Mutations in a minibinder against a recombinase domain

A phenylalanine in a loop near the target's C-terminus lies surrounded by side chains from two binder helices. The target is a resolvase/invertase-type recombinase catalytic domain-containing protein from Bacillota, and its partner is a 93-residue minibinder.

Target sequence: MNKKSAWIYCRIDAPEDIHGALKGQYERLETYASQMGFSVVGSSQDLGSGLHFDRPGLQAVLEAAKAESFQILLVDSVSRIGRDMAKTMNFIQTINGCRISIYSPMEGKIKLSDFIMPPFQLR

Starting binder: QINFKESDLTVDEELDEYIEQLKKKHKKYLSDKQIKRIKDFIKKYSYEKDKSIKELFKKFYDLIATFGGDEIILRKIFKDGFNILWNLHARLQ

Predicted structure:
Amino acid sequence: MNKKSAWIYCRIDAPEDIHGALKGQYERLETYASQMGFSVVGSSQDLGSGLHFDRPGLQAVLEAAKAESFQILLVDSVSRIGRDMAKTMNFIQTINGCRISIYSPMEGKIKLSDFIMPPFQLR
Amino acid sequence: QINFKESDLTVDEELDEYIEQLKKKHKKYLSDKQIKRIKDFIKKYSYEKDKSIKELFKKFYDLIATFGGDEIILRKIFKDGFNILWNLHARLQ
Repeated sequence: MNKKSAWIYCRIDAPEDIHGALKGQYERLETYASQMGFSVVGSSQDLGSGLHFDRPGLQAVLEAAKAESFQILLVDSVSRIGRDMAKTMNFIQTINGCRISIYSPMEGKIKLSDFIMPPFQLR
Repeated sequence: QINFKESDLTVDEELDEYIEQLKKKHKKYLSDKQIKRIKDFIKKYSYEKDKSIKELFKKFYDLIATFGGDEIILRKIFKDGFNILWNLHARLQ
């Protein structure tokens, strides 16, 4: 059975992980990968600001994506990618362009269409 | 655009700064009451761990939909306000 390969990415907006939040994210995502039948082939993490996207752990995701090393990106929530909505959407577009799907346990499959505003002219 | 910068501010102080930027940018179209409703929504939901930002997108849309007015203006207000919510929710997760 060919399992889709997954990369786990974790981040907290703090300089240190004194409460084990990164470990907690990783464990939830590893459990989710097992439940979905994904094979975890790599992981990376960042400590600190989600405002800048040149973070080493996030760049490792991009490098592995460009190398076609995995098919599924796992994040605890879409906000783990970044604190800036526009930059996060651009990152998702880039990852989807590498034929990589993004999943979160809470949000399911994350799609750019999830953040399209319907017209306000109706109720 | 709302400017998000690294700061030593608390979450509540960041919210006040971002709401002031929102107010200044949209002052012709947002009443003080509407600004307060946006601020209260963001404050309430930025701490919610059991609601994803995807779910909050729908809830924030419902709030802005009550404001009435020009479609283009409402879309700009929504984008700026939701970006603030996204930013603070992401910080607190």

That phenylalanine is F120, and the target's site also includes nonpolar V78, M85, F115 and M117 and charged R83, E107 and D114. All structures and binding effects here are a model's predictions, plausible but unmeasured. Mutations are always in the binder, and each candidate is compared with the parent sequence, the best design up to that point.

1. Does K54E+N87D impair binding? Yes, predicted binding is greatly impaired. In helix 3, K54 forms a salt bridge with target D114, whereas glutamate puts a like charge there. In helix 4, D87 trades asparagine's hydrogen bonds to target R83 for a salt bridge, while binder E14 loses its own bridge to that arginine. Repulsion is a plausible cause, but either mutation may contribute.

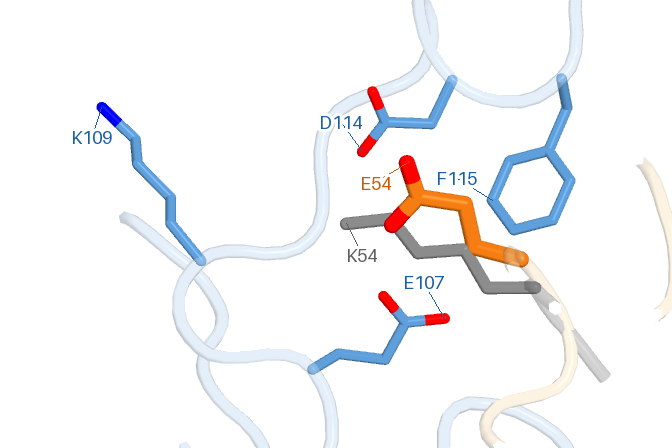
K54E beside target E107, K109, D114 and F115, with the old side chain gray, the new one orange and target residues blue. These views use one predicted model apiece and draw its polar contacts as dashes; only those that persist from model to model count as bonds in the text.

2. Is K54R+K79N expected to enhance or reduce affinity? Neither, so the parent sequence stays. Arginine keeps the salt bridge to target D114, adds a hydrogen bond to the target's K109 backbone and loses contact with its F115. N79, in helix 4, only grazes target M117. Another positive side chain apparently serves at position 54.

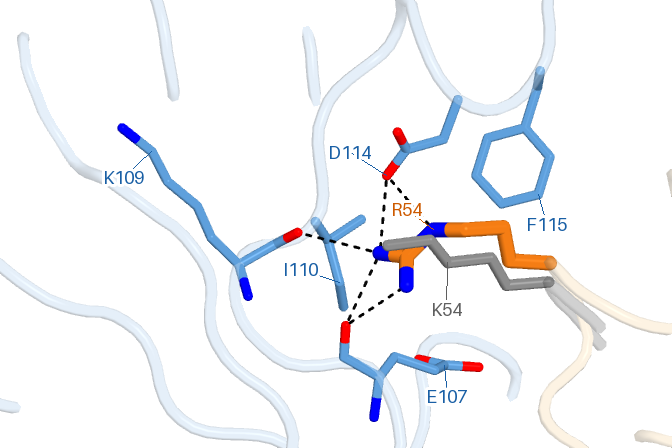
K54R with target E107, K109, D114 and F115.

3. True or false: D50F+K54H strengthens binding. False; modelled binding gets weaker. Histidine, usually uncharged, hydrogen-bonds to the backbone of target D114 but gives up the salt bridge and the contacts with target E107 and F115. Binder loop residue F50 scarcely reaches target M106, which makes position 54 the likelier cause.

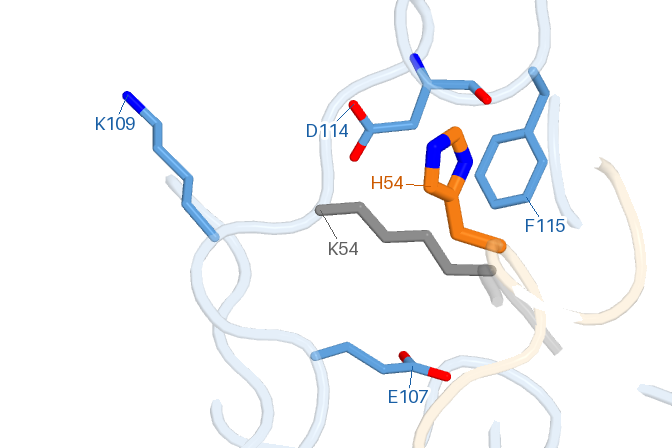
K54H with target E107, K109, D114 and F115.

4. True or false: E6D+F57K would boost affinity. False; predicted affinity goes down. In helix 3, F57 rests against target F115, I116 and M117, and lysine replaces that packing with hydrogen bonds to the target backbone. Binder loop residue D6 still hydrogen-bonds to target S49 and adds target H52, so the lost nonpolar contact probably matters more.

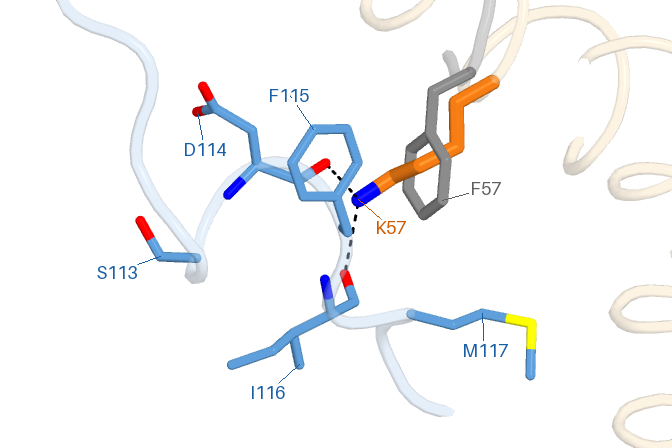
F57K with target D114, F115, I116 and M117.

5. Does I53M+N87A make the binder bind better? Yes, predicted binding goes up, and this becomes the parent sequence. In helix 3, methionine keeps isoleucine's contacts with target V78 and F115 and gains a backbone hydrogen bond to target E107. A87 retains only its backbone hydrogen bond to target R83, and binder R91 no longer holds its like charge near that arginine. Better fit or less repulsion could explain the gain, though neither mutation is tested alone.

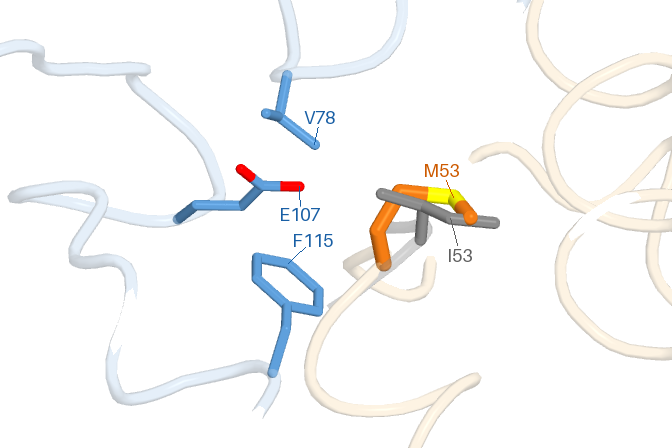
I53M with target V78, E107 and F115.

6. Relative to the parent sequence, would D50L+D62V raise or lower binding? Neither; binding is expected to stay unchanged, and the pair is dropped. Binder loop position 50 only brushes target M106 with either side chain, and position 62 in helix 3 has no lasting target contact. The added nonpolar surface seems to have little to meet.

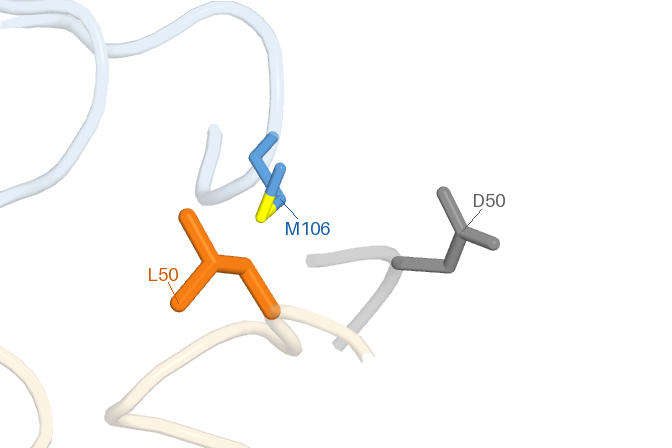
D50L near target M106, with the old binder laid onto the new pose.

7. Does K51E+F78W impair binding? Yes, computed binding is impaired. In helix 4, F78 lies against target M117 and F120, while tryptophan keeps only M117. Binder loop position 51 stays at the fringe of target M106, so the likelier explanation is that the larger ring fits poorly beside F120.

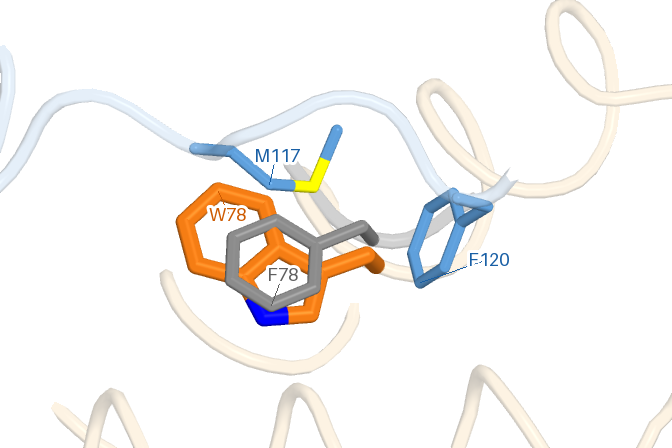
F78W with target M117 and F120.

8. Is Y61W+A90E expected to enhance or reduce affinity? It is expected to reduce it sharply. In helix 3, W61 keeps tyrosine's packing but loses its hydrogen bond to the backbone of target P119. In helix 4, A90 sits against target S79 and R83; glutamate adds salt bridges to target R11 and R83 but approaches the target's acidic D13. Crowding, repulsion or the missing hydrogen bond may outweigh the new bridges.

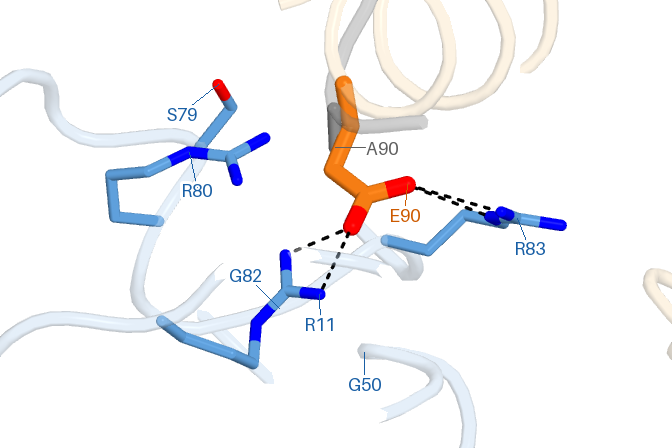
A90E with target R11, S79, R80, G82 and R83.

9. True or false: F78L+A90S strengthens binding. False; predicted binding is essentially unchanged, and neither mutation is kept. L78 lets go of target M117 but, unlike tryptophan, stays on target F120. S90 keeps alanine's contacts and adds hydrogen bonds to the target's R11 and its S79 and G82 backbones. Both may be tolerated, or their effects may cancel.

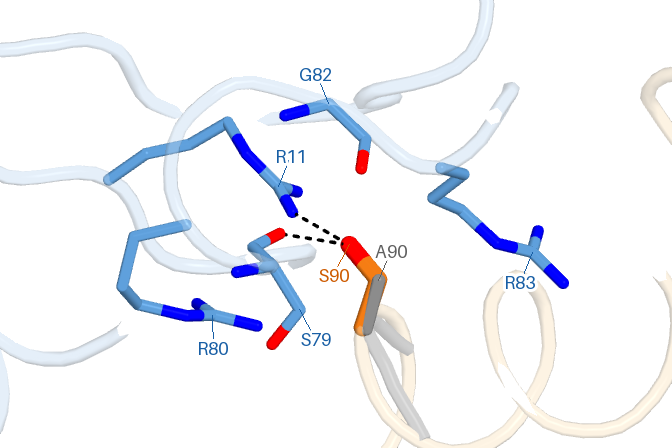
A90S with target R11, S79, R80, G82 and R83.

10. True or false: L74V would boost affinity. False; modelled affinity stays level, so leucine remains. Valine preserves this helix 4 position's contact with target F120 and also meets target L122. As the only mutation, it suggests that a smaller nonpolar side chain suffices here.

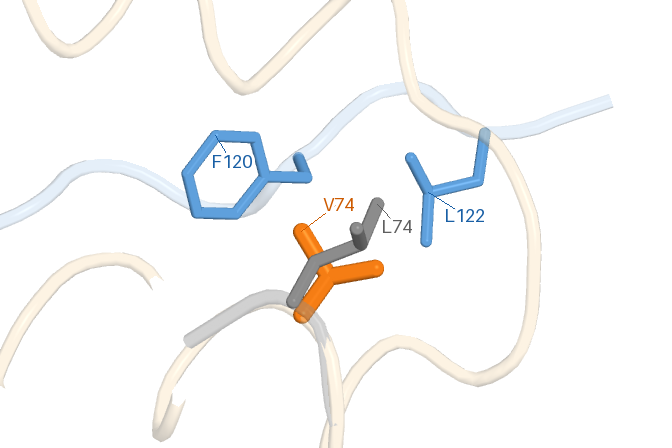
L74V with target F120 and L122.

11. Does E71R+F82Y make the binder bind better? No, predicted binding stays about the same, and the parent sequence stands. In helix 4, R71 loses glutamate's hydrogen bonds to the backbone of target F120 and Q121, but still leans on F120 and reaches target L122. Y82 meets target M85 as phenylalanine does. Those hydrogen bonds appear replaceable.

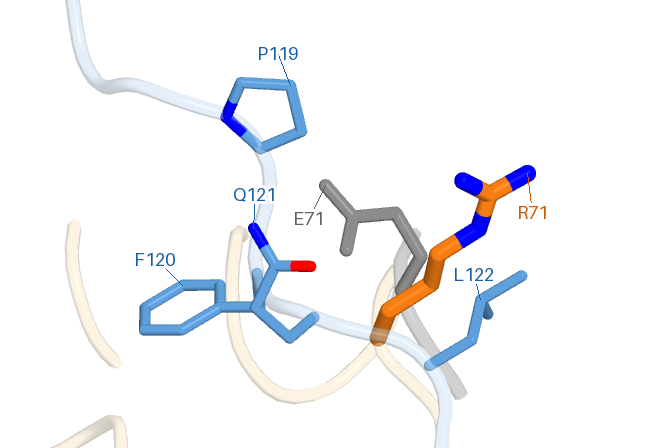
E71R with target P119, F120, Q121 and L122.

12. Relative to the parent sequence, would F4D+M53F raise or lower binding? It is expected to lower it greatly. F53 keeps methionine's partners and also presses on target M85 and D114, perhaps more bulk than fits. In a binder loop, D4 exchanges a faint contact with target L51 for a hydrogen bond to target H52, while binder E6 loses its bond to target S49. The contacts do not clearly explain so large a drop.

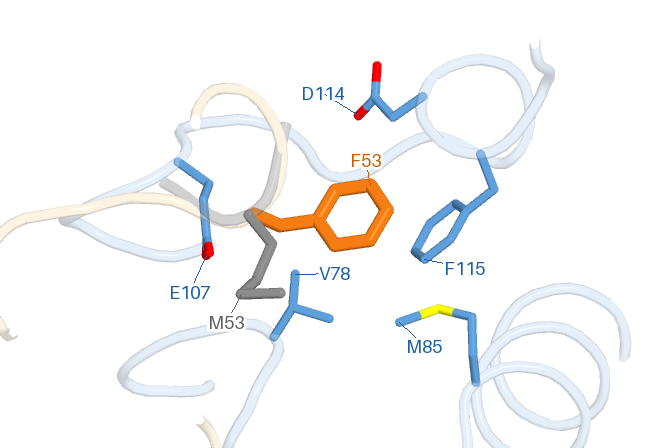
M53F with target V78, M85, E107, D114 and F115.

13. Does L74W+Q93W impair binding? Yes, predicted binding suffers. W74 touches target F120 as leucine does. At the binder's C-terminus, Q93 skims target S79 and R80, and W93 gains a backbone hydrogen bond to R80. These contacts reveal no clear cause, although either tryptophan could be too bulky.

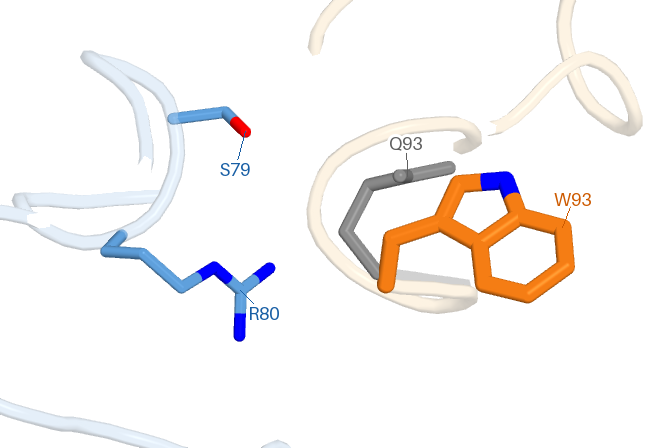
Q93W with target S79 and R80.

14. Is F57M+W86I expected to enhance or reduce affinity? A large reduction is expected. In helix 4, W86 spreads over target V78, S79, R83, M85, T88, M89 and F115 and hydrogen-bonds to the target's G82 backbone. Isoleucine reaches only R83 and M85 and cannot make that bond. M57 also loses phenylalanine's contacts with target M85 and I116, so the pair probably hollows out the nonpolar core.

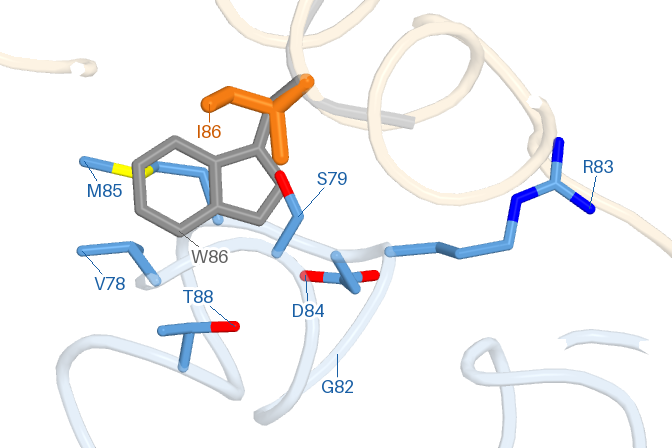
W86I with target V78, S79, G82, R83, M85 and T88.

15. True or false: E14Q+D62W strengthens binding. False; computed binding gets weaker. In helix 1, glutamine reduces the salt bridge with target R83 to a hydrogen bond. Position 62 again has no stable target contact, which points toward the lost charge, though an indirect effect of tryptophan remains possible.

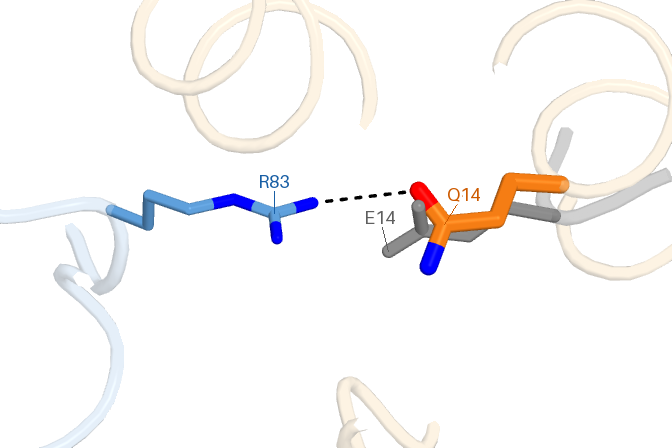
E14Q with target R83.

16. True or false: N83S would boost affinity. True; predicted affinity goes up, and serine joins the parent sequence. Binder position 83, in helix 4, makes only glancing contact with target M85 before and after. The gain belongs to this lone mutation, but the contacts do not explain it.

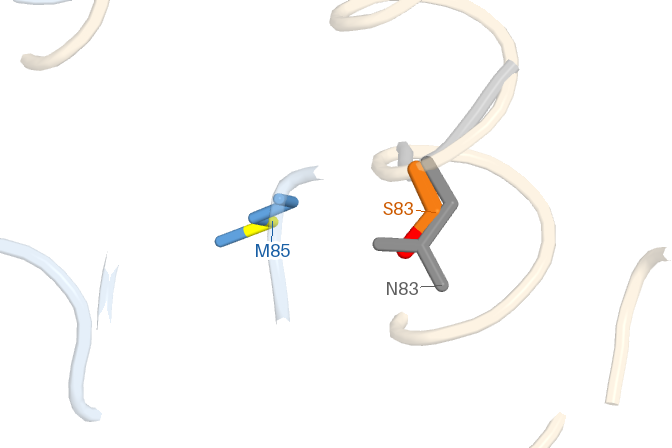
N83S with target M85.

17. Does S52T+L63F make the binder bind better? Yes, modelled binding goes up, and both mutations are kept. In the loop before helix 3, T52 lies against target M106 and E107 just as serine does. Position 63, within that helix, has no persistent target contact either way. The contacts give no reason for the gain, which might arise within the binder.

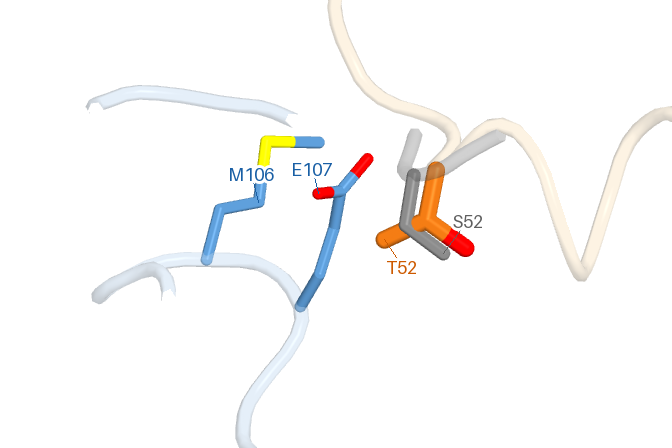
S52T with target M106 and E107.

Candidate 17 is the best overall. It differs from the start by S52T+I53M+L63F+N83S+N87A and is predicted to bind far better, with a confidently modelled interface.

Final binder: QINFKESDLTVDEELDEYIEQLKKKHKKYLSDKQIKRIKDFIKKYSYEKDKTMKELFKKFYDFIATFGGDEIILRKIFKDGFSILWALHARLQ

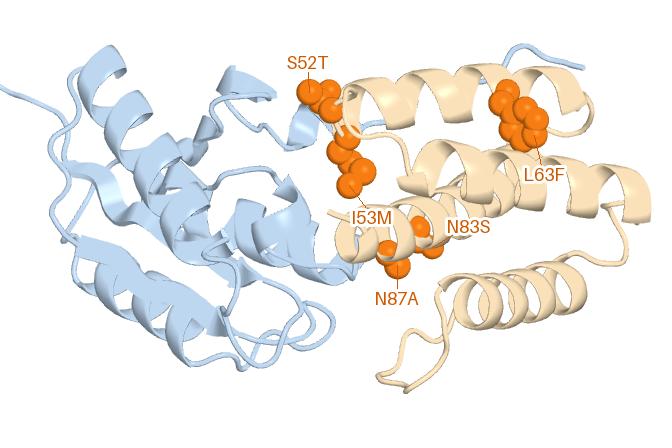
The final complex, with the target pale blue, the binder pale orange and side chains that differ from the start as orange spheres.

The predictions favor a binder with a well-fitted nonpolar core: W86 across the target's patch around M85, F57 on target F115 through M117, and M53 on target V78 and F115. Binder Y61, I64, A65, E71, L74, R75 and F78 enclose target F120, where valine at 74 or leucine at 78 appears tolerated. Around this core, the predictions favor a positive residue at 54 facing target D114, a negative one at 14 facing target R83, and small side chains at binder positions 83, 87 and 90. Binder T52 and F63 are favored as a pair.

Most of the evidence comes from paired mutations, so the warnings are inferences. The predictions argue against removing the charges at binder positions 14 and 54, replacing the aromatic rings at 57 and 86, placing acidic residues at 87 or 90, and adding bulk with phenylalanine at 53 or tryptophan at 61, 74 or 78.